Mutating an antibody against a Micrococcales helix-two turn-helix protein

The target is an integration host factor-like helix-two turn-helix domain-containing protein from Micrococcales, possibly just one domain of it.

Target sequence: MSLPALTAEQRQDAARAAVEARLRRAEVKQAVSEGRMSIGEVLAVARTDEAVAKLRVTTLLECLPGIGPVRAGRLVDELGIAPSRRLRGLGVHQSERLARRCAEGVR

The binder, an antibody Fv, starts as: VH: EVKLVESGGGLVQPGGSLTLSCATSGFTFSGSSMYWVRQTPEKRLEWVAYIFAFIPLSYYSDAVKGRFTISRDNAKNTLFLQMSRLKSEDTAVYYCAREKFMALDYWGQGTSVTVSS VL: DVVMTQTPLSLPVSLGDQASISCRSSQSLVLFNGESLLHWYLQKPGQSPKLLIYKASNRASGVPDRFSGSGSGTDFTLKISRVEAEDLGVYFCSQMLSSHQLTFGGGTKLEIK

Predicted starting complex, target first:
């Protein structure tokens, strides 16, 4: 089964959407690093925003002040979350545990 | 030249509603986070609401939470503040401001809101 | 909540004098990268506030070098090396330590005696 060829307008729209998705992910990461957005708030946005949902859990945790790759890895291991897991792949209970754990202060 | 122009202020009775607009030009509005900040008759500055550039999330001060709604129309380069159940304490000059480097680098001239019977 | 306290409330000066305004926060404003999230604004009579200094010590575009900011943590100072008539107005400090909480000091009125 073949797909129709994309028009020039459709290619332009796809490129714009890709840029916008990248900007949304960058805004979320910056907001977390600056303390302007909590992990719980990011998880809530990820429920309806596909660009945010594609973030890796470890990438998001590394945005927290004082959290490098080693600490982020320990956190996902503690929570039983695979190192490659994206936000969209978190179950309801994993999301709640992640949000609660981060609200309690990560170290 | 960065320009921010507020409008829609006026006299309104307690319990009433009002919508403020902030027309912007001279910068990429769709890429900017924005604030509403108000200045009371006592000249104190208070933040009101904040909206992100790209993600659909907004914050409100406790004084206005549940009564005010910040929104944006990127196609028209316009920021809005919908105010409902207005109280005398909401009497102020309302400014829109652009956020950059976690500071407010450009402010409009303000629009006056008076809540009085 | 972060409380911002400015002193003095009123600062009368003669033209050409040095002026110094203090801002103190109830919590440290220092980020992990060492920067302090303390900003200064000037509101001239009949005008809206304008950004003067951001992140404690950085002058905003177009701000004369007679304005300087200093301090870290909880105590911050704005200095004007030689006051000019155009410097009259109310100076506000502000912080944005929390993602959605922006608070201002009560203001310091700079006036010519």
């Amino acid at each position: 089964m073949s797909l129709p060829a994309l028009t020039a307008e459709q290619r332009q729209d796809a490129a714009r959407a890709a840029v916008e998705a990248r900007l949304r992910r960058a805004e979320v990461k910056q907001a977390v690093s600056e303390g302007r957005m909590s992990i719980g708030e990011v998880l809530a946005v990820a429920r309806t925003d596909e660009a945010v949902a594609k973030l890796r859990v470890t990438t998001l945790l590394e945005c927290l002040p004082g959290i490098g790759p080693v600490r982020a890895g320990r956190l996902v291991d503690e929570l039983g979350i695979a190192p490659s897991r994206r936000l969209r792949g978190l179950g309801v209970h994993q999301s709640e545990r992640l949000a609660r754990r981060c609200a309690e202060g990560v170290r | 030249e960065v320009k921010l122009v507020e409008s829609g202020g006026g006299l309104v009775q307690p319990g009433g509603s009002l919508t403020l607009s902030c027309a912007t030009s001279g910068f990429t509005f769709s890429g900017s986070s924005m604030y509403w900040v108000r200045q009371t008759p006592e000249k104190r500055l208070e933040w009101v609401a904040y909206i992100f550039a790209f993600i659909p999330l907004s914050y409100y001060s406790d004084a206005v939470k549940g009564r005010f709604t910040i929104s944006r129309d990127n196609a028209k380069n316009t920021l809005f503040l919908q105010m409902s159940r207005l109280k005398s304490e909401d009497t102020a000059v309302y400014y829109c401001a652009r956020e950059k480097f976690m500071a407010l680098d450009y402010w409009g001239q303000g629009t006056s809101v008076t809540v009085s019977s | 909540d972060v409380v911002m306290t400015q002193t003095p409330l009123s600062l009368p000066v003669s033209l050409g004098d040095q002026a110094s305004i203090s801002c103190r926060s109830s919590q440290s404003l220092v980020l992990f990268n060492g920067e302090s999230l303390l900003h200064w604004y000037l509101q001239k009579p009949g005008q809206s506030p304008k950004l003067l200094i951001y992140k404690a010590s950085n002058r905003a575009s177009g701000v004369p070098d007679r304005f300087s900011g200093s301090g870290s943590g909880t105590d911050f100072t704005l200095k004007i090396s030689r006051v000019e008539a155009e410097d009259l107005g109310v100076y506000f400090c502000s912080q944005m330590l929390s993602s959605h909480q922006l608070t201002f000091g009560g203001g310091t009125k700079l006036e010519i005696k």

The site spans a helical stretch from L23 to E34, the loop G35 to M37, helical E41, and loop residues P65 and G66. Target residues have no prefix, while H: and L: mark the antibody's heavy and light chains, each numbered sequentially. Every structure and binding verdict here comes from computation, not experiment. Each variant is compared with the parent, the best design so far.

1. What does L:S99G do in CDR-L3, where the serine hydrogen-bonds to the backbone of G35 and R36 and rests against R36? It is expected to enhance affinity, and becomes the parent. The glycine keeps one backbone hydrogen bond to R36, while H:E99 gains a salt bridge with R36 and H:F52 reaches M37. Removing the side chain may let R36 settle beside its acidic partner.

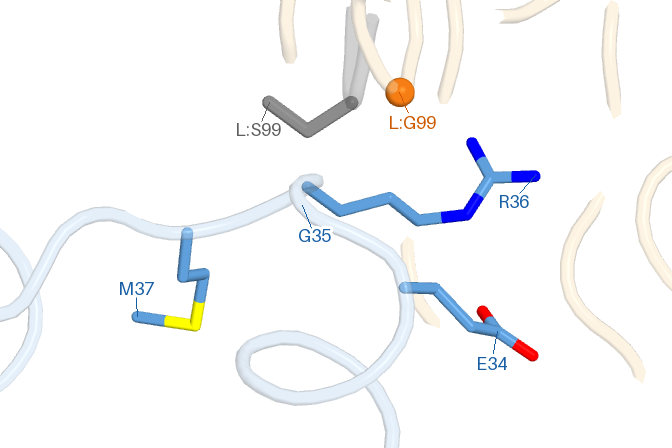
L:S99G near G35, R36 and M37, with the old side chain gray, the new one orange and target residues blue. Throughout, dashed lines are the polar contacts of just the one model drawn; some don't hold up in repeat predictions, and the text doesn't count them.

2. How does H:I55L + H:Y59V fare in CDR-H2, where the isoleucine lies against E27, V28 and M37 and the tyrosine hydrogen-bonds to E41 and the R36 backbone? The variant is predicted to bind far worse, and no reliable complex emerges. Valine cannot make the tyrosine's hydrogen bonds and leucine branches differently from isoleucine, so either could be responsible.

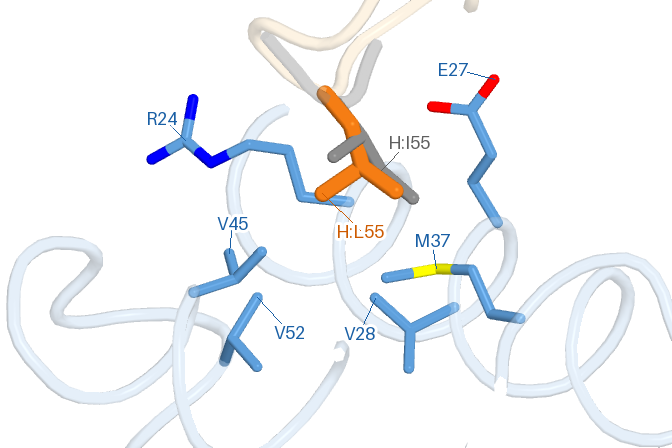
H:I55L with target residues including E27, V28 and M37.

3. What comes of H:F54R + L:H100K, replacing a CDR-H2 phenylalanine that contacts L23, R24 and E27 and a CDR-L3 histidine that grazes R36? The pair is predicted to boost binding greatly, and both mutations enter the parent. H:R54 forms a salt bridge with E20 while still lying along L23 and R24, and L:K100 forms another with E41. H:P56 now meets V45 and H:L57 meets E41, though H:F52 leaves M37. Pairing long, positive side chains with two glutamates probably explains the gain, but their shares cannot be separated.

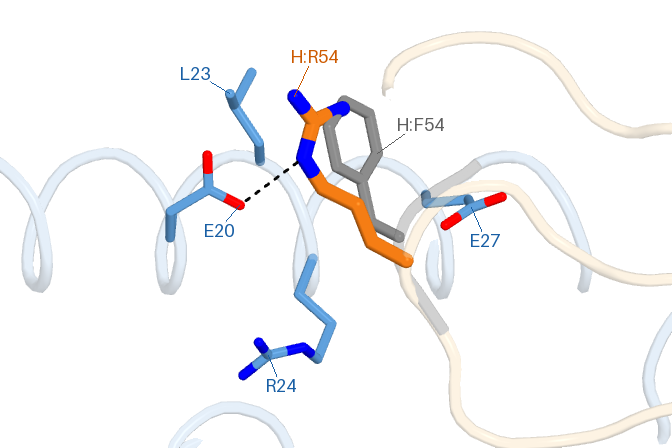
H:F54R with E20, L23, R24 and E27.

4. What about H:F52L + L:K100Y, given that the CDR-H2 phenylalanine sits against E27, A31 and R36 and the lysine pairs with E41? This variant is far inferior by the score, with no trustworthy placement on the target. It gives up both a broad ring and a positive charge, and either loss might matter.

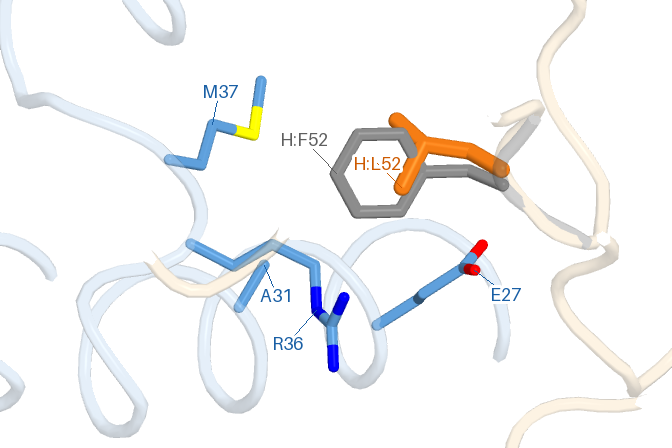
H:F52L, laid onto the parent's pose, with E27, A31, R36 and M37.

5. What is the effect of H:A53G, at a CDR-H2 alanine whose backbone hydrogen-bonds to E27? It is expected to reduce affinity sharply. That bond survives, but H:Y50 loses its hydrogen bond to R36 and H:F52 loses contact with R36 too. Glycine allows more backbone freedom, so the alanine may be holding the loop in shape for its neighbors.

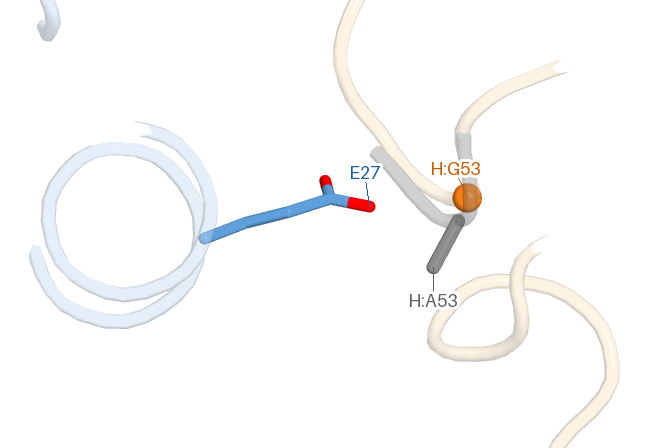
H:A53G beside E27.

6. How does H:E99D + L:K100Y turn out, when the CDR-H3 glutamate has a salt bridge with R36 and the lysine has one with E41? The combination is expected to hurt badly, and the model finds no dependable binding arrangement. Aspartate keeps the charge but has less reach, and tyrosine is neutral. Both bridges may be at risk, though neither mutation is tested alone.

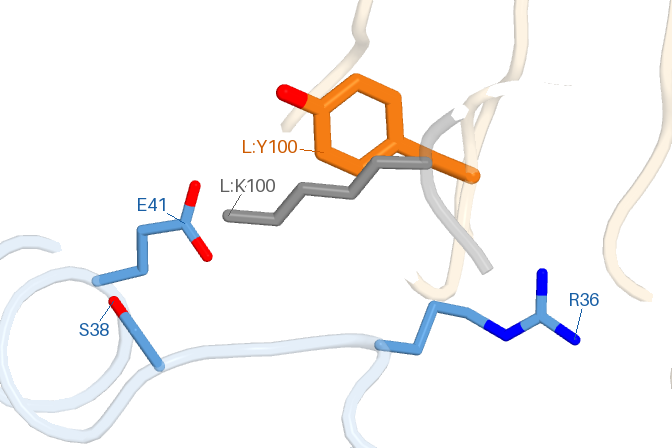
L:K100Y, laid onto the parent's pose, with R36, S38 and E41.

7. What happens with H:F52L by itself, changing only the ring that meets E27, A31 and R36? Predicted binding is far worse, and the docking is uncertain. This mutation is therefore enough to account for variant 4. Leucine is hydrophobic too, but it seems unable to cover the surface that the flat ring spans.

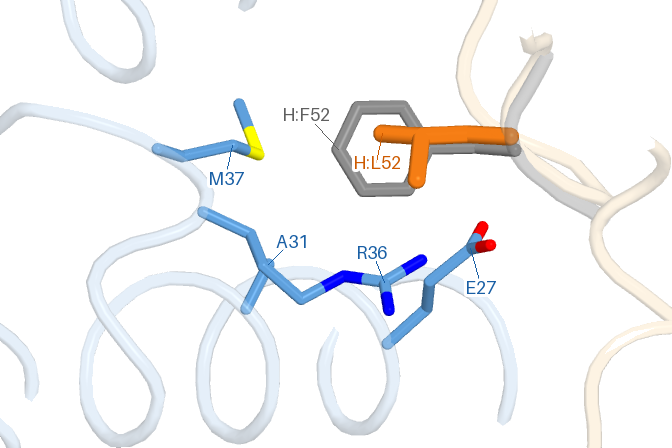
H:F52L with E27, A31, R36 and M37.

8. Where does H:Y50D lead, at a CDR-H2 tyrosine that both hydrogen-bonds to R36 and leans on it? The variant is inferior by the score. The aspartate does form a salt bridge with R36, and H:S33 adds a hydrogen bond to it, but the contacts of H:L57 with E41 and L:G99 with R36 disappear. An opposite charge apparently does not make up for the ring's support.

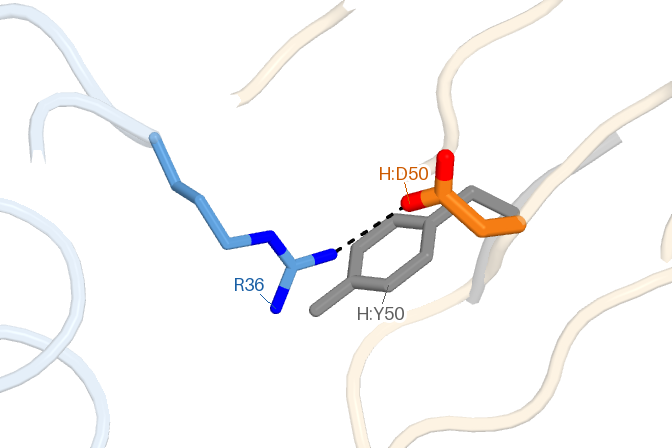
H:Y50D beside R36.

9. And H:Y59D, at the tyrosine that lies against E41 and hydrogen-bonds to both it and the R36 backbone? This is predicted to diminish binding severely. The aspartate has no lasting contact with the target, although H:M102 picks one up with R36. It is probably too short to replace the tyrosine, and its charge is a poor match for E41.

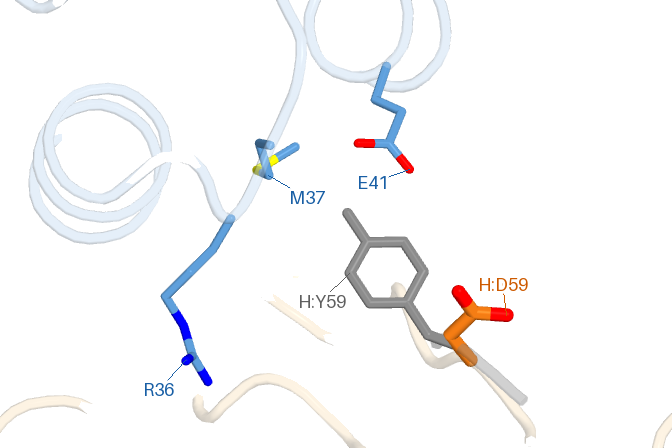
H:Y59D with R36, M37 and E41.

10. What follows from H:F52D + H:I55S, where the phenylalanine covers E27, A31 and R36 and the isoleucine covers E27, V28, M37 and V45? Affinity is expected to fall steeply, and the antibody cannot be placed with confidence. Two small polar side chains likely leave this largely nonpolar patch uncovered, though the pair does not show which matters more.

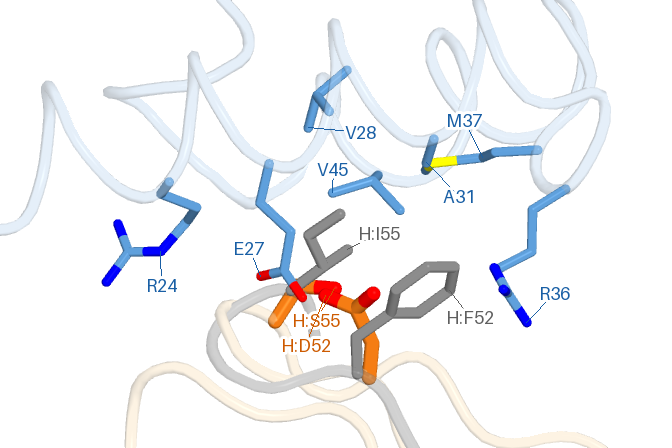
H:I55S + H:F52D, laid onto the parent's pose, with target residues including E27, V28, A31 and M37.

11. What does H:F52D do alone, at that same ring against E27, A31 and R36? It too is far inferior by the score and yields no convincing complex, so variant 10 says little about H:I55S. A negative charge near E27 may add a penalty, but since leucine also fares badly, loss of the ring is the likelier common cause.

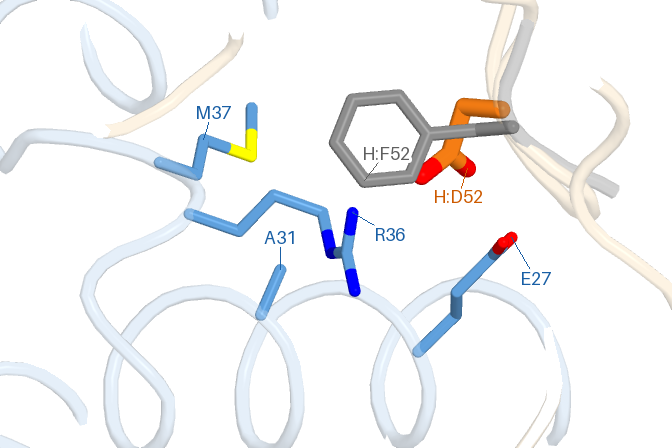
H:F52D, laid onto the parent's pose, with E27, A31, R36 and M37.

12. How about H:Y50D + H:R54Q, changing the tyrosine on R36 and the arginine that pairs with E20? Together they are expected to hurt greatly. The glutamine still lies along L23 and R24 but lacks the E20 bridge and the backbone hydrogen bond to R24, and this time the aspartate makes no stable contact. The drop exceeds that of H:Y50D alone, which suggests that the arginine contributes.

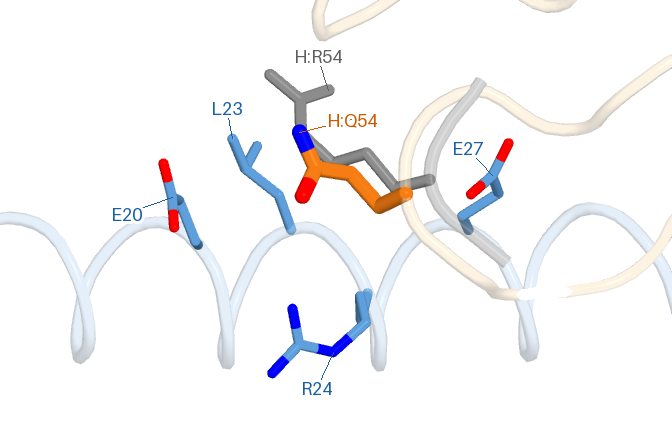
H:R54Q with E20, L23, R24 and E27.

13. What results from H:P56V + H:Y59L, with the CDR-H2 proline resting on V45 and the tyrosine bonded to R36 and E41? The variant is predicted to bind much worse. Both new side chains only brush those partners, H:I55 loses its packing with E27 and V45, and H:L57 leaves E41. New contacts of H:F52 with M37 and L:M96 with R36 do not compensate. The missing hydroxyl, a loop loosened without its proline, or both could be the cause.

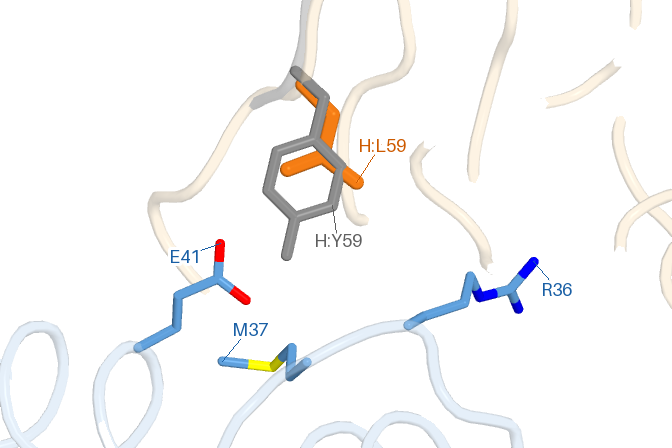
H:Y59L with R36, M37 and E41.

14. What does H:M102R bring to CDR-H3, where the methionine lies against E34? It is superior by the score and joins the parent. The arginine keeps that contact and adds a hydrogen bond to the E34 backbone. This seems to outweigh both its closeness to the like-charged R36 and the loss of the hydrogen bond between L:G99 and R36.

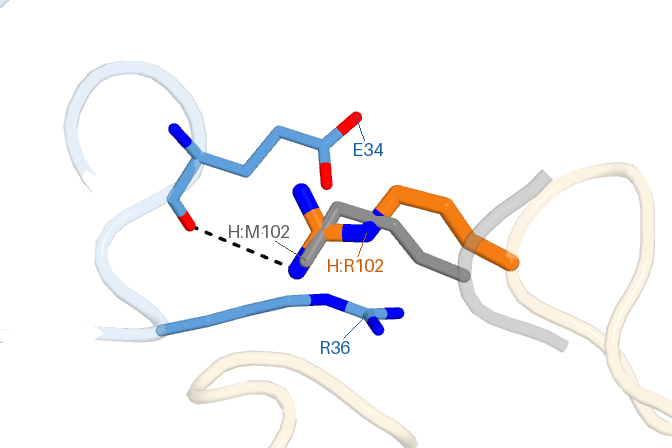
H:M102R with E34 and R36.

15. How does L:F32Y compare, at the CDR-L1 ring that sits on P65 and G66? Predicted binding is about the same, so the parent stays. The tyrosine only skims S33 and P65. Weakening this contact costs little, which suggests it is peripheral.

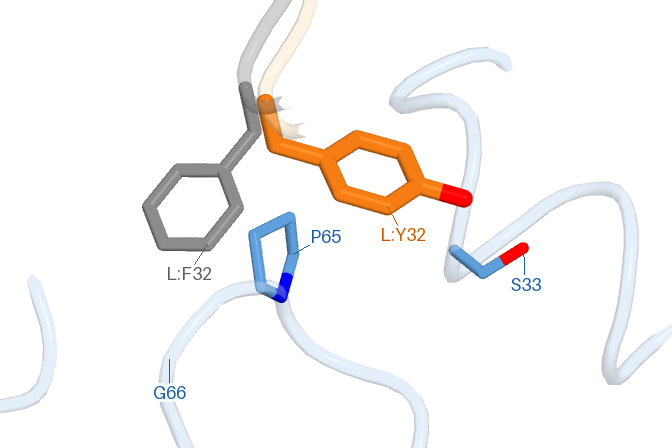
L:F32Y with S33, P65 and G66.

16. What of L:L31Q, at a CDR-L1 leucine with no consistent target contact? Affinity is expected to be essentially unchanged, and the mutation is not kept. The glutamine just reaches E34, and H:R102 comes to rest against R36, while H:E99 loses its salt bridge. The contacts do not explain why that loss has so little effect.

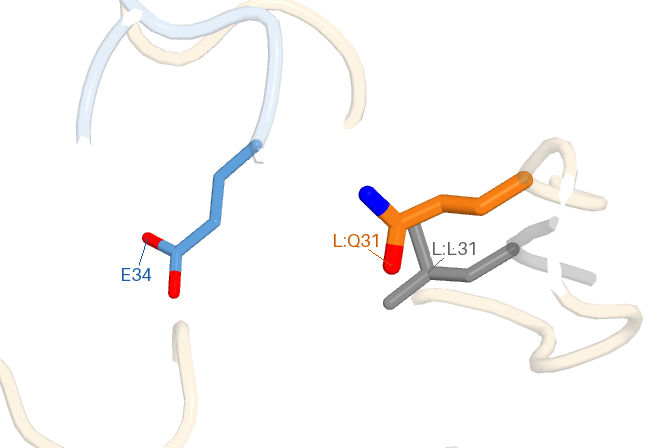
L:L31Q beside E34.

The best design overall is variant 14, carrying L:S99G + H:F54R + L:H100K + H:M102R. It is predicted to bind far better than the starting antibody, with a confidently modelled interface.

Final sequences: VH: EVKLVESGGGLVQPGGSLTLSCATSGFTFSGSSMYWVRQTPEKRLEWVAYIFARIPLSYYSDAVKGRFTISRDNAKNTLFLQMSRLKSEDTAVYYCAREKFRALDYWGQGTSVTVSS VL: DVVMTQTPLSLPVSLGDQASISCRSSQSLVLFNGESLLHWYLQKPGQSPKLLIYKASNRASGVPDRFSGSGSGTDFTLKISRVEAEDLGVYFCSQMLSGKQLTFGGGTKLEIK

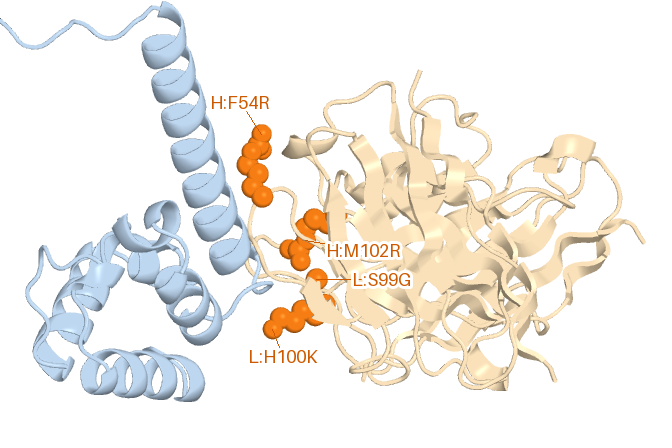
The final complex, with the target pale blue, the binder pale orange and side chains that differ from the start as orange spheres.

What does this target want from a binder? The predictions favor an interface carried by CDR-H2: a phenylalanine at H:52 over E27 and A31, and tyrosines at H:50 for R36 and H:59 for R36 and E41. Alanine is preferred to glycine at H:53. H:I55, H:P56 and H:L57 supply nonpolar cover for V28, M37 and V45, though none is tested singly.

Around this core, the predictions favor long, positive side chains facing the target's glutamates: H:R54 at E20, L:K100 at E41 and H:R102 at E34. They also favor glycine at L:99, which seems to help H:E99 pair with R36. The CDR-L1 changes tried make little difference. They argue against trading the CDR-H2 rings at H:50, H:52 and H:59 for smaller side chains, even when an aspartate offers a new salt bridge.